# Side-chain changes in a minibinder for a gamma carbonic anhydrase family protein

The target was a gamma carbonic anhydrase family protein from Planctomycetota.

Target sequence: MTDETRRVLLPRGEALVANSATVLGRVRLGARVSVWYSAVVRGDSDAISLGELTNVQDGAVIHADTGVPNDIGAWVTIGHGAVVHGRRVGDRCLIGIGAVVLGGAEIGDECIVAAGAVVREGAVIPPRSLVAGVPAKRLREVTPEEAAAFVSHAEHYWELAQGHQPPGWS

Starting binder sequence: MSKKEQELLEIMVRIDLAMMFGSLAVRMLKRRLKNPKNKNKAEKIKKDIKALEEAIEMLEALREAVQEKIEQEEEKQ

The two are predicted to dock like this:
Amino acid sequence: MTDETRRVLLPRGEALVANSATVLGRVRLGARVSVWYSAVVRGDSDAISLGELTNVQDGAVIHADTGVPNDIGAWVTIGHGAVVHGRRVGDRCLIGIGAVVLGGAEIGDECIVAAGAVVREGAVIPPRSLVAGVPAKRLREVTPEEAAAFVSHAEHYWELAQGHQPPGWS
Amino acid sequence: MSKKEQELLEIMVRIDLAMMFGSLAVRMLKRRLKNPKNKNKAEKIKKDIKALEEAIEMLEALREAVQEKIEQEEEKQ
Repeated sequence: MTDETRRVLLPRGEALVANSATVLGRVRLGARVSVWYSAVVRGDSDAISLGELTNVQDGAVIHADTGVPNDIGAWVTIGHGAVVHGRRVGDRCLIGIGAVVLGGAEIGDECIVAAGAVVREGAVIPPRSLVAGVPAKRLREVTPEEAAAFVSHAEHYWELAQGHQPPGWS
Repeated sequence: MSKKEQELLEIMVRIDLAMMFGSLAVRMLKRRLKNPKNKNKAEKIKKDIKALEEAIEMLEALREAVQEKIEQEEEKQ
């Protein structure tokens, strides 16, 4: 319809999913998860789970290989255009804009994957790692202040998502 | 990866984090501006938005400069 250019997030259980997003297959969305405009969460080859308060930003793609369920933790920010195709992302992580997490990769709790970084297939990133580059390498430890800021960011992103619901919702 | 490239990438991460937090703050303030309860604070909110948007523009310019230096460093190898 002509007013379908209006972009809104619609309830799906206790999560919010953009009208332009694709969420299909075996996908579990935790409470207060938000899946934003043009994002794709495709659990057709294996299961995908997203923990509480995780946000999947515009144009991001989450997929799982056959035999390798993709377990994404709580308070995770998955930046615009990121591709998350591994087996695990821990809690309180930031996956930067345009970053790529390849098949089988595991990312520990409280990590930063820098914008544009490529985490190699099967890589195991220890908790509290900041990784960057192509291929991604560890630059330093994530500070407690950064990890706390990611939690706060995820909580505020949920608040923002609620403002994107259709009129009359309260 | 060279030491210089590592230092530039870390700077890029700091810029990206600042832009991420700044952009979210702008979007939150714009939401507050639409709330009738904040009408008496509207001019202050608008000033804060403008200041943040200007800071983000400066960070975008810096990001471009840092990205160019990263590309130059990669071309040396």

All structures and effects on binding described here were predicted computationally, not measured.

## 1. Variant R31Q

Arg31, on the binder's first helix, formed a hydrogen bond with the backbone of target Glu159. Predicted binding was enhanced by R31Q, and this variant became the current lead. Glutamine settled against target Leu160 and Gly163. A shorter, uncharged side chain may have fitted better beside glycine, which leaves the helix backbone exposed.

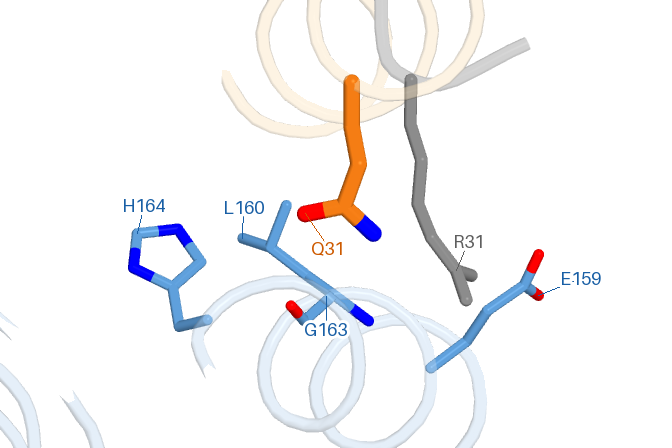
R31Q near target Glu159, Leu160, Gly163 and His164, with the old side chain gray, the new one orange and target residues blue. In every panel, a dashed line is a polar contact in that particular model; some don't hold up in repeat predictions, and the text doesn't count them.

## 2. Variant L9K/E10D/L17F/L24M

Binder Leu9 touched target Ala132, Glu10 grazed Leu139 and Arg140, Leu17 met Phe150, and Leu24 lay across His153, His156, Tyr157 and Leu160. Together, the changes were predicted to be highly detrimental to binding.

Met24 kept the same partners, Asp10 formed a salt bridge with target Arg140, and Phe17 added Glu146. However, Lys9 shifted to target Leu139, and binder Met1, Gln6 and Phe21 lost contacts. Charge and extra bulk at nonpolar positions may have unsettled the helix.

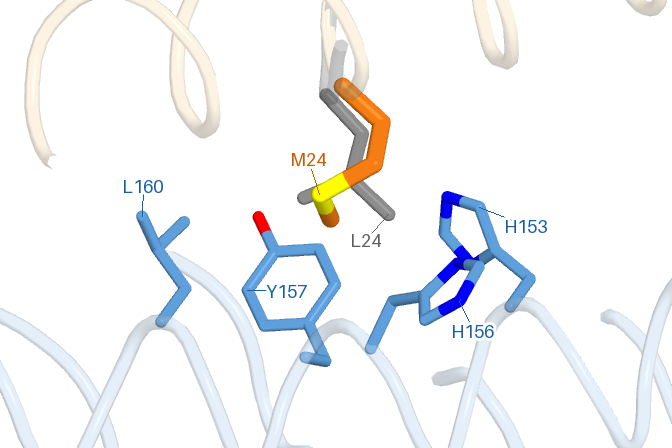
L24M with target His153, His156, Tyr157 and Leu160.

## 3. Variant Q6E/R27A/M28L

Binder Gln6 rested on target Leu139. Arg27 hydrogen-bonded to target Tyr157 and touched Leu160, while Met28 contacted His156, Glu159 and Leu160. For this combination, predicted binding was higher, and all three changes entered the current lead.

Glu6 and Leu28 kept their predecessors' partners, and Ala27 still reached target Leu160 but gave up the hydrogen bond. The contacts did not explain the gain, although alanine favors helices and leucine has less flexibility to lose than methionine.

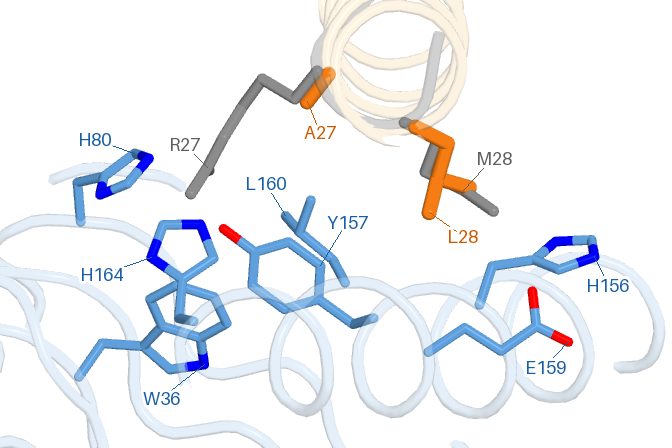
M28L and R27A with target Trp36, His80, His156, Tyr157, Glu159, Leu160 and His164.

## 4. Variant K34R

Lys34 of the binder had no lasting contact with the target. Modelled binding was essentially unaffected by K34R, so the current lead was kept. Arginine found no regular partner either, as might be expected for an exchange of positive side chains outside the contact surface.

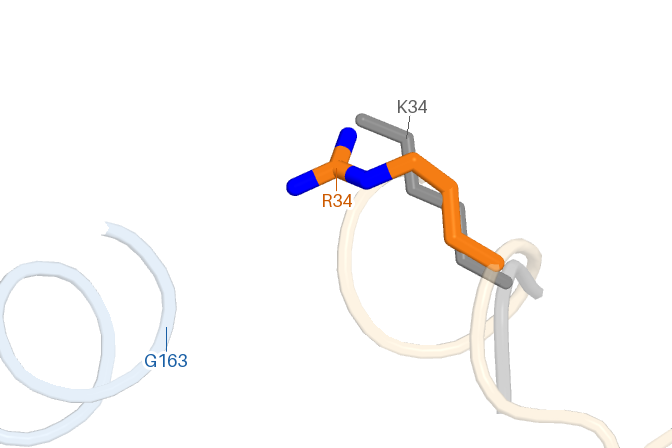
K34R near target Gly163.

## 5. Variant E6D/E10P/L17E/F21Y

Binder Glu6 touched target Leu139, and Glu10 formed a salt bridge with Arg140. Leu17 brushed target Leu94, Ile112, Glu146 and Phe150, while Phe21 met Ala149, Phe150 and His153. This set was predicted to be severely detrimental to binding.

The binder could not be placed reliably. Proline disrupts helical hydrogen bonding, and Glu17 would bring charge to a mostly nonpolar patch beside acidic target Glu146, so either could have contributed.

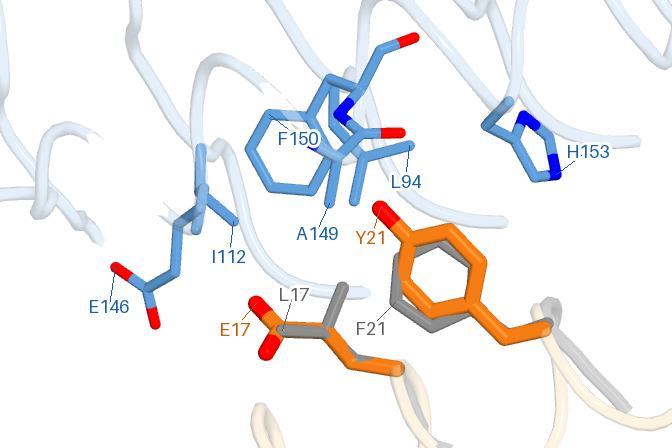
F21Y and L17E, overlaid on the current lead's pose, with target Leu94, Ile112, Glu146, Ala149, Phe150 and His153.

## 6. Variant M12R/F21Y/G22R/K34R

Of these binder residues, only Phe21 consistently touched the target, at Ala149, Phe150 and His153. With the four changes, computed binding was higher, and the variant became the current lead.

Tyr21 retained target Ala149 and His153, Arg12 brushed Ala115, Arg34 brushed Gly163, and Arg22 had no regular partner. Elsewhere, binder Glu6 gained target Lys137, and Leu9 gained Ala132. Replacing glycine may have steadied the helix, but no change could be credited individually, and K34R alone had been neutral.

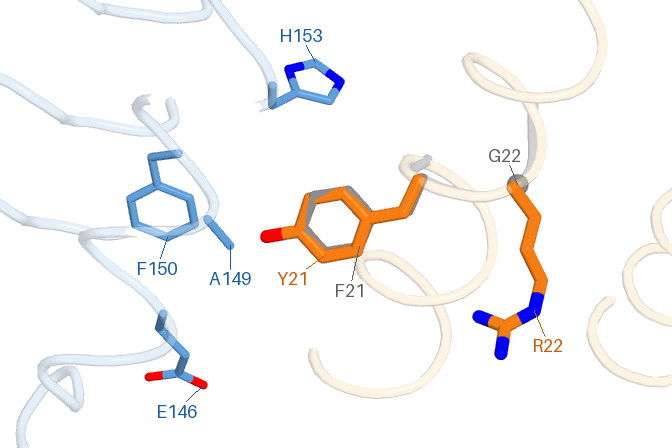
F21Y and G22R with target Glu146, Ala149, Phe150 and His153.

## 7. Variant E10Q/L17M/Y21Q/L28E

Binder Glu10 paired with target Arg140, Leu17 skimmed the patch around Phe150, Tyr21 touched Ala149 and His153, and Leu28 met His156, Glu159 and Leu160. Predicted binding was greatly diminished by these changes.

Gln10 traded the salt bridge for a hydrogen bond, Met17 contacted target Glu146 and Phe150, and Gln21 only grazed Ala149. Glu28 hydrogen-bonded to target His156 but sat close to Glu159, whose salt bridge with binder Arg32 disappeared. Lost charge pairs and acid–acid repulsion probably outweighed the new hydrogen bonds.

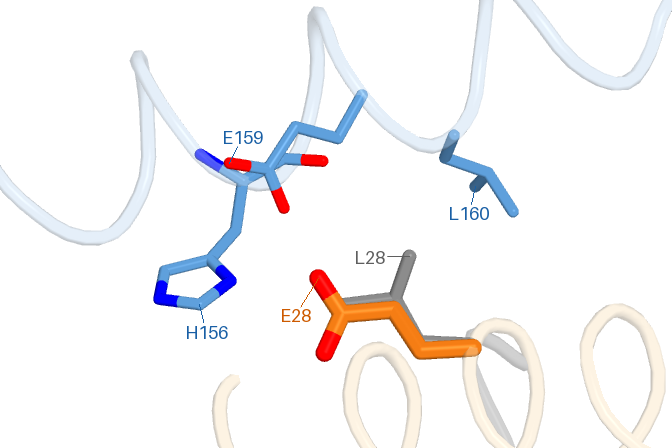
L28E with target His156, Glu159 and Leu160.

## 8. Variant Y21L/L24F/L28M

Binder Tyr21, Leu24 and Leu28 lined the target helix from Ala149 to Leu160. Applied to the current lead, the changes were predicted to be detrimental to binding.

Phe24 kept all its partners, but Leu21 only brushed target His153, and Met28 lost His156. Binder Leu9 left target Ala132, and the Arg32 salt bridge was lost. All the new residues were hydrophobic, which suggested that shape mattered too.

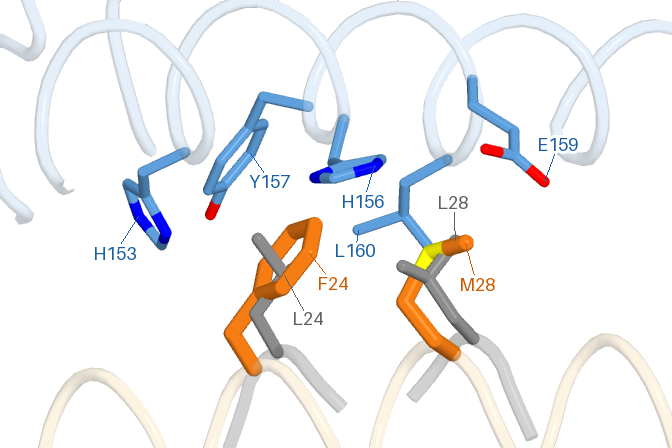
L24F and L28M with target His153, His156, Tyr157, Glu159 and Leu160.

## 9. Variant E10W/L17A/R34W

Binder Glu10 was paired with target Arg140, whereas Leu17 and Arg34 lightly touched the Phe150 patch and Gly163, respectively. For this variant, predicted binding was far lower, and no dependable arrangement of the complex emerged. Tryptophan could not supply the negative charge at position 10, and alanine would cover less of the nonpolar patch, so both were plausible causes.

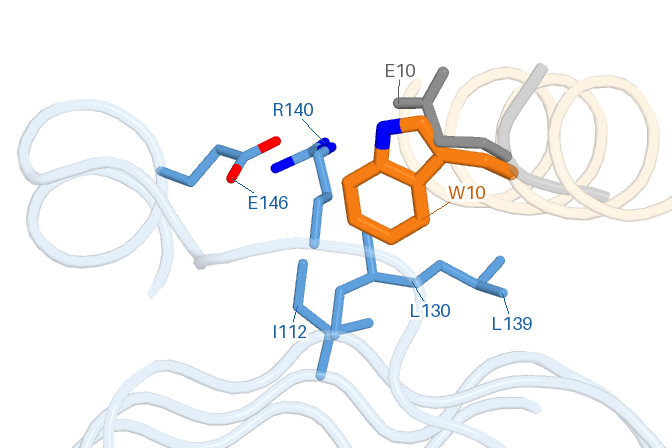
E10W, overlaid on the current lead's pose, with target Ile112, Leu130, Leu139, Arg140 and Glu146.

## 10. Variant E10I/V13Y/L24Q/R34K

Here the changes fell on binder Glu10, the partner of target Arg140; Val13, against target Leu130; Leu24, against the target helix; and Arg34, near target Gly163. Modelled binding was sharply diminished, and the binder's position became uncertain. Besides the missing charge pair, tyrosine may have crowded a site suited to valine, while glutamine made position 24 polar.

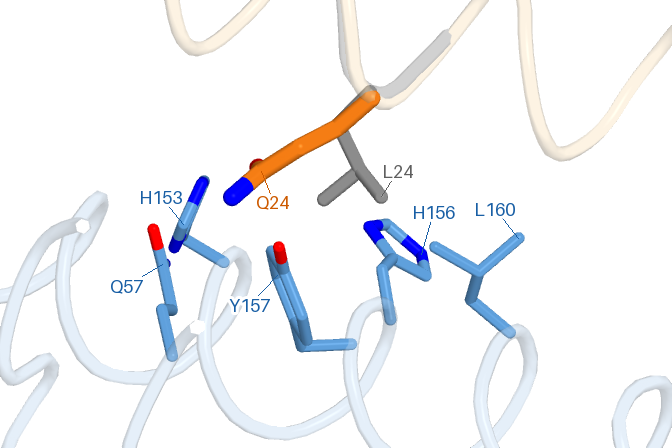
L24Q, overlaid on the current lead's pose, with target Gln57, His153, His156, Tyr157 and Leu160.

## 11. Variant M20N/Y21S/L28I/Q31T

Binder Met20 touched target Leu94 and His153, Tyr21 met Ala149 and His153, and Leu28 met His156, Glu159 and Leu160. Gln31 lay against target Leu160 and Gly163 and, in this lead, hydrogen-bonded to the Glu159 backbone. The changes were predicted to be unfavorable for binding.

Asn20 and Ser21 made only glancing contacts, Ile28 lost target Glu159, and Thr31 kept only Gly163. The shorter or differently branched side chains probably covered too little of the target.

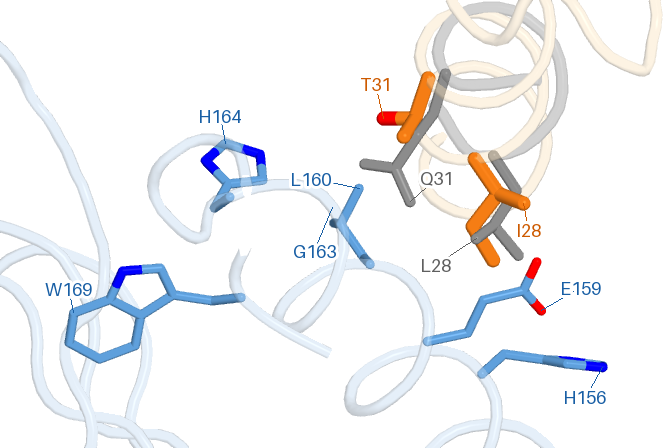
L28I and Q31T with target His156, Glu159, Leu160, Gly163, His164 and Trp169.

## 12. Variant Y21T

Binder Tyr21 leaned against target Ala149 and His153. For Y21T, predicted binding held roughly steady, and the current lead retained tyrosine. Threonine made no persistent contact, so the ring's interactions appeared dispensable. This suggested that the losses in variants 7, 8 and 11 arose mainly at other positions.

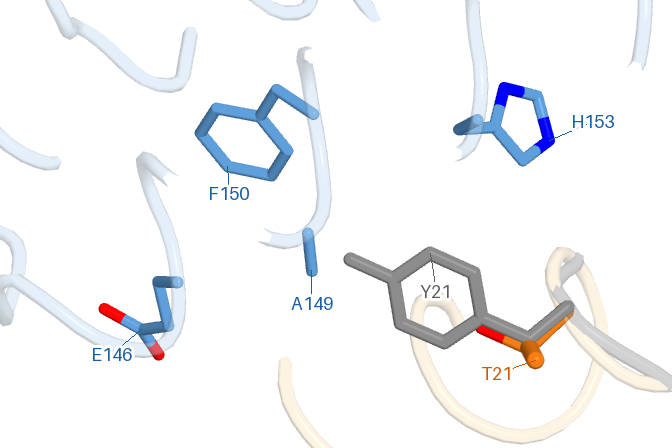
Y21T with target Glu146, Ala149, Phe150 and His153.

## 13. Variant M1L/D16I/R32K

Binder Met1, in the N-terminal loop, touched target Lys137, Asp16 grazed Ala115, and Arg32 formed a salt bridge with Glu159. Computed binding was diminished by the three changes.

Leu1 kept target Lys137 and Ile16 sat more firmly on Ala115, but Lys32 had no regular partner. Binder Leu17 gained target Leu94, while Glu6 lost Lys137 and Tyr21 lost Ala149. Lysine preserved the charge without the salt bridge, perhaps because it lacks arginine's reach and broad hydrogen-bonding tip.

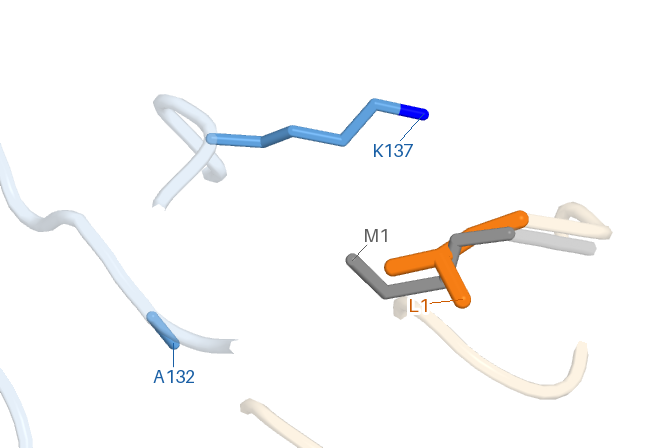
M1L with target Ala132 and Lys137.

## 14. Variant L24E

Binder Leu24 nestled among target His153, His156, Tyr157 and Leu160. On its own, L24E was predicted to be detrimental to binding.

Glutamate hydrogen-bonded to both histidines but lost target Tyr157 and Leu160, and binder Arg32 lost its salt bridge. Desolvating a carboxylate is costly, and the new hydrogen bonds apparently did not compensate for that cost and the lost nonpolar contact.

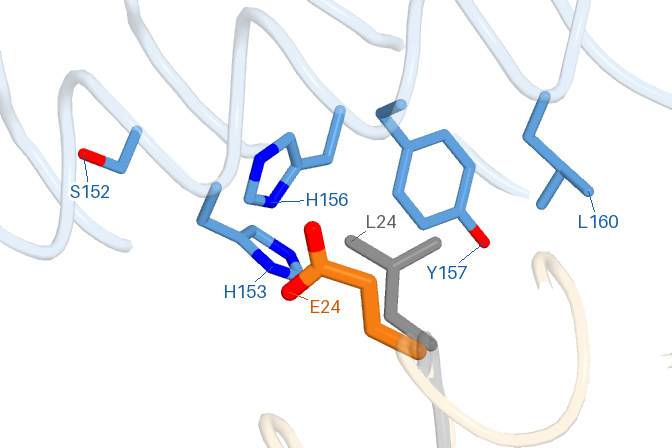
L24E with target Ser152, His153, His156, Tyr157 and Leu160.

## 15. Variant E6W/V13G/A27E

Binder Glu6 touched target Leu139 and formed a salt bridge with Lys137, Val13 rested on Leu130, and Ala27 on Leu160. For this set, predicted binding was much lower, with no trustworthy placement of the binder. Each change offered a possible reason: tryptophan removed a charge pair, glycine removed a side chain and could loosen the helix, and glutamate put charge beside a leucine.

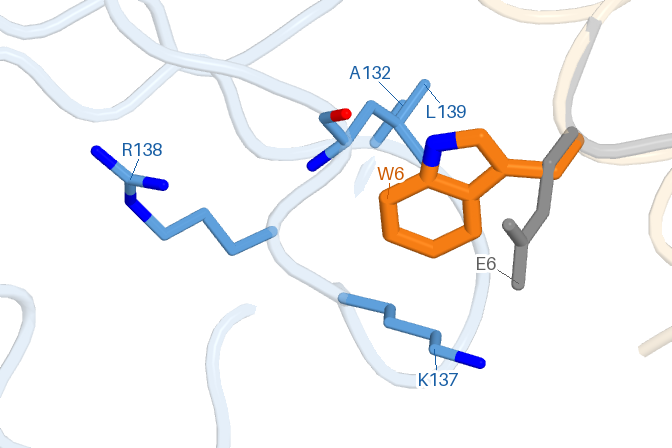
E6W, overlaid on the current lead's pose, with target Ala132, Lys137, Arg138 and Leu139.

## 16. Variant M20R/L28Y/R34M

Binder Met20 lay against target Leu94 and His153, Leu28 against His156, Glu159 and Leu160, and Arg34 skimmed Gly163. Predicted binding was strongly diminished by the changes, and the complex had no well-defined arrangement. Arginine may have been ill-suited to the nonpolar surface of target Leu94, or tyrosine too bulky for position 28.

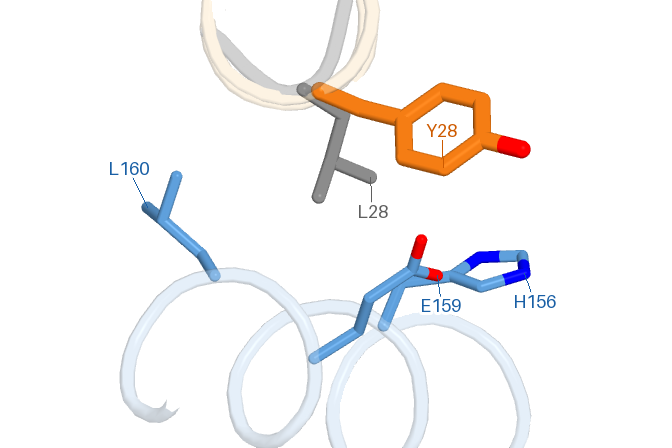
L28Y, overlaid on the current lead's pose, with target His156, Glu159 and Leu160.

## 17. Variant E10G/D16P/Q31R

Binder Glu10 paired with target Arg140, Asp16 brushed Ala115, and Gln31 engaged Glu159, Leu160 and Gly163. The combination was predicted to be very damaging to binding, and the binder could not be positioned with confidence. Glycine and proline probably weakened the contact helix, while the changes also removed the Arg140 salt bridge and reversed the gain of variant 1.

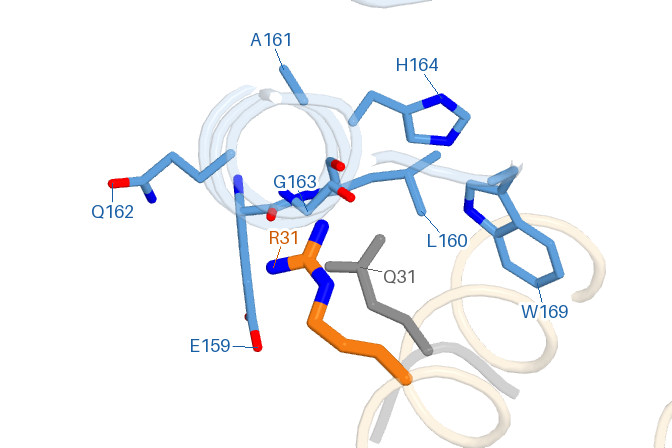
Q31R, overlaid on the current lead's pose, with target Glu159, Leu160, Ala161, Gln162, Gly163, His164 and Trp169.

## 18. Variant M20W/L24T/Q31S/R32N

Binder Met20 touched target Leu94 and His153, Leu24 spanned His153 to Leu160, and Gln31 and Arg32 bonded to the backbone and side chain of Glu159, respectively. For this variant, modelled binding was lower.

Trp20 reached further, adding target Gln57, Thr77, Gly79, Gly96 and Ile97. However, Thr24 hydrogen-bonded to target His153 while losing His156 and Leu160, Ser31 only grazed Gly163, and Asn32 had no regular partner. These losses along the target helix probably outweighed any benefit from tryptophan.

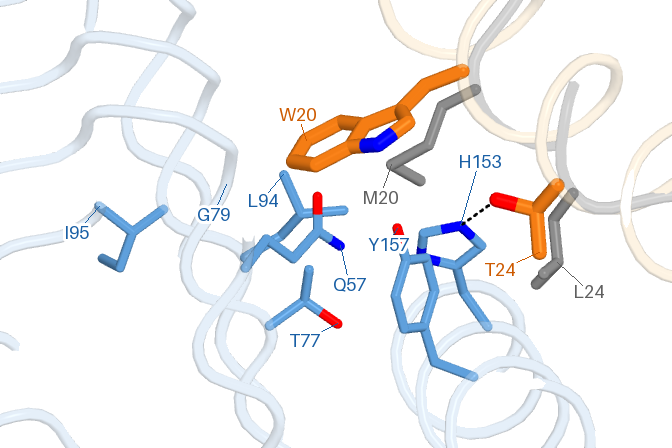
M20W and L24T with target Gln57, Thr77, Gly79, Leu94, Ile95, His153 and Tyr157.

## The final design and what the target favors

The best design was variant 6, which carried Q6E/M12R/F21Y/G22R/R27A/M28L/R31Q/K34R. Its interface was confidently modelled, and its predicted binding was far better than that of the starting binder.

Final binder sequence: MSKKEEELLEIRVRIDLAMMYRSLAVALLKQRLRNPKNKNKAEKIKKDIKALEEAIEMLEALREAVQEKIEQEEEKQ

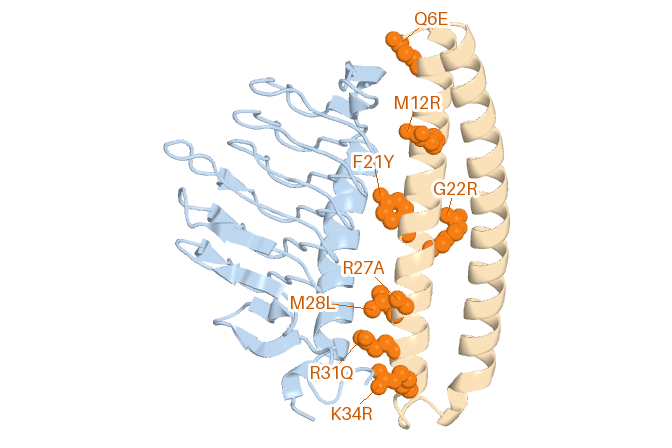
The final complex, with the target pale blue, the binder pale orange and side chains that differ from the start as orange spheres.

The predictions favored one continuous binder helix with a nonpolar middle and charge pairs toward either end. Against the target's strands, they favored glutamates at binder positions 6 and 10, facing Lys137 and Arg140, and modest hydrophobic residues, Leu9 and Val13, facing Ala132 and Leu130. Every variant that altered binder Glu10, Val13 or Leu17 fared far worse, although none of these was changed alone.

Along the target helix, the predictions favored binder Met20 against Leu94 and His153, and Leu24, Ala27 and Leu28 around Leu160. Beyond these, they favored Gln31 beside target Gly163 and Arg32 paired with target Glu159. Single changes gave the clearest evidence: glutamine surpassed arginine at position 31, leucine surpassed glutamate at 24, and positions 21 and 34 each tolerated an exchange.

The predictions argued against charge at position 24 and, less directly, against polar residues at 20, an acid near target Glu159, and proline or glycine within the contact helix. Extra hydrogen bonds did not appear to repay the loss of nonpolar contacts or salt bridges.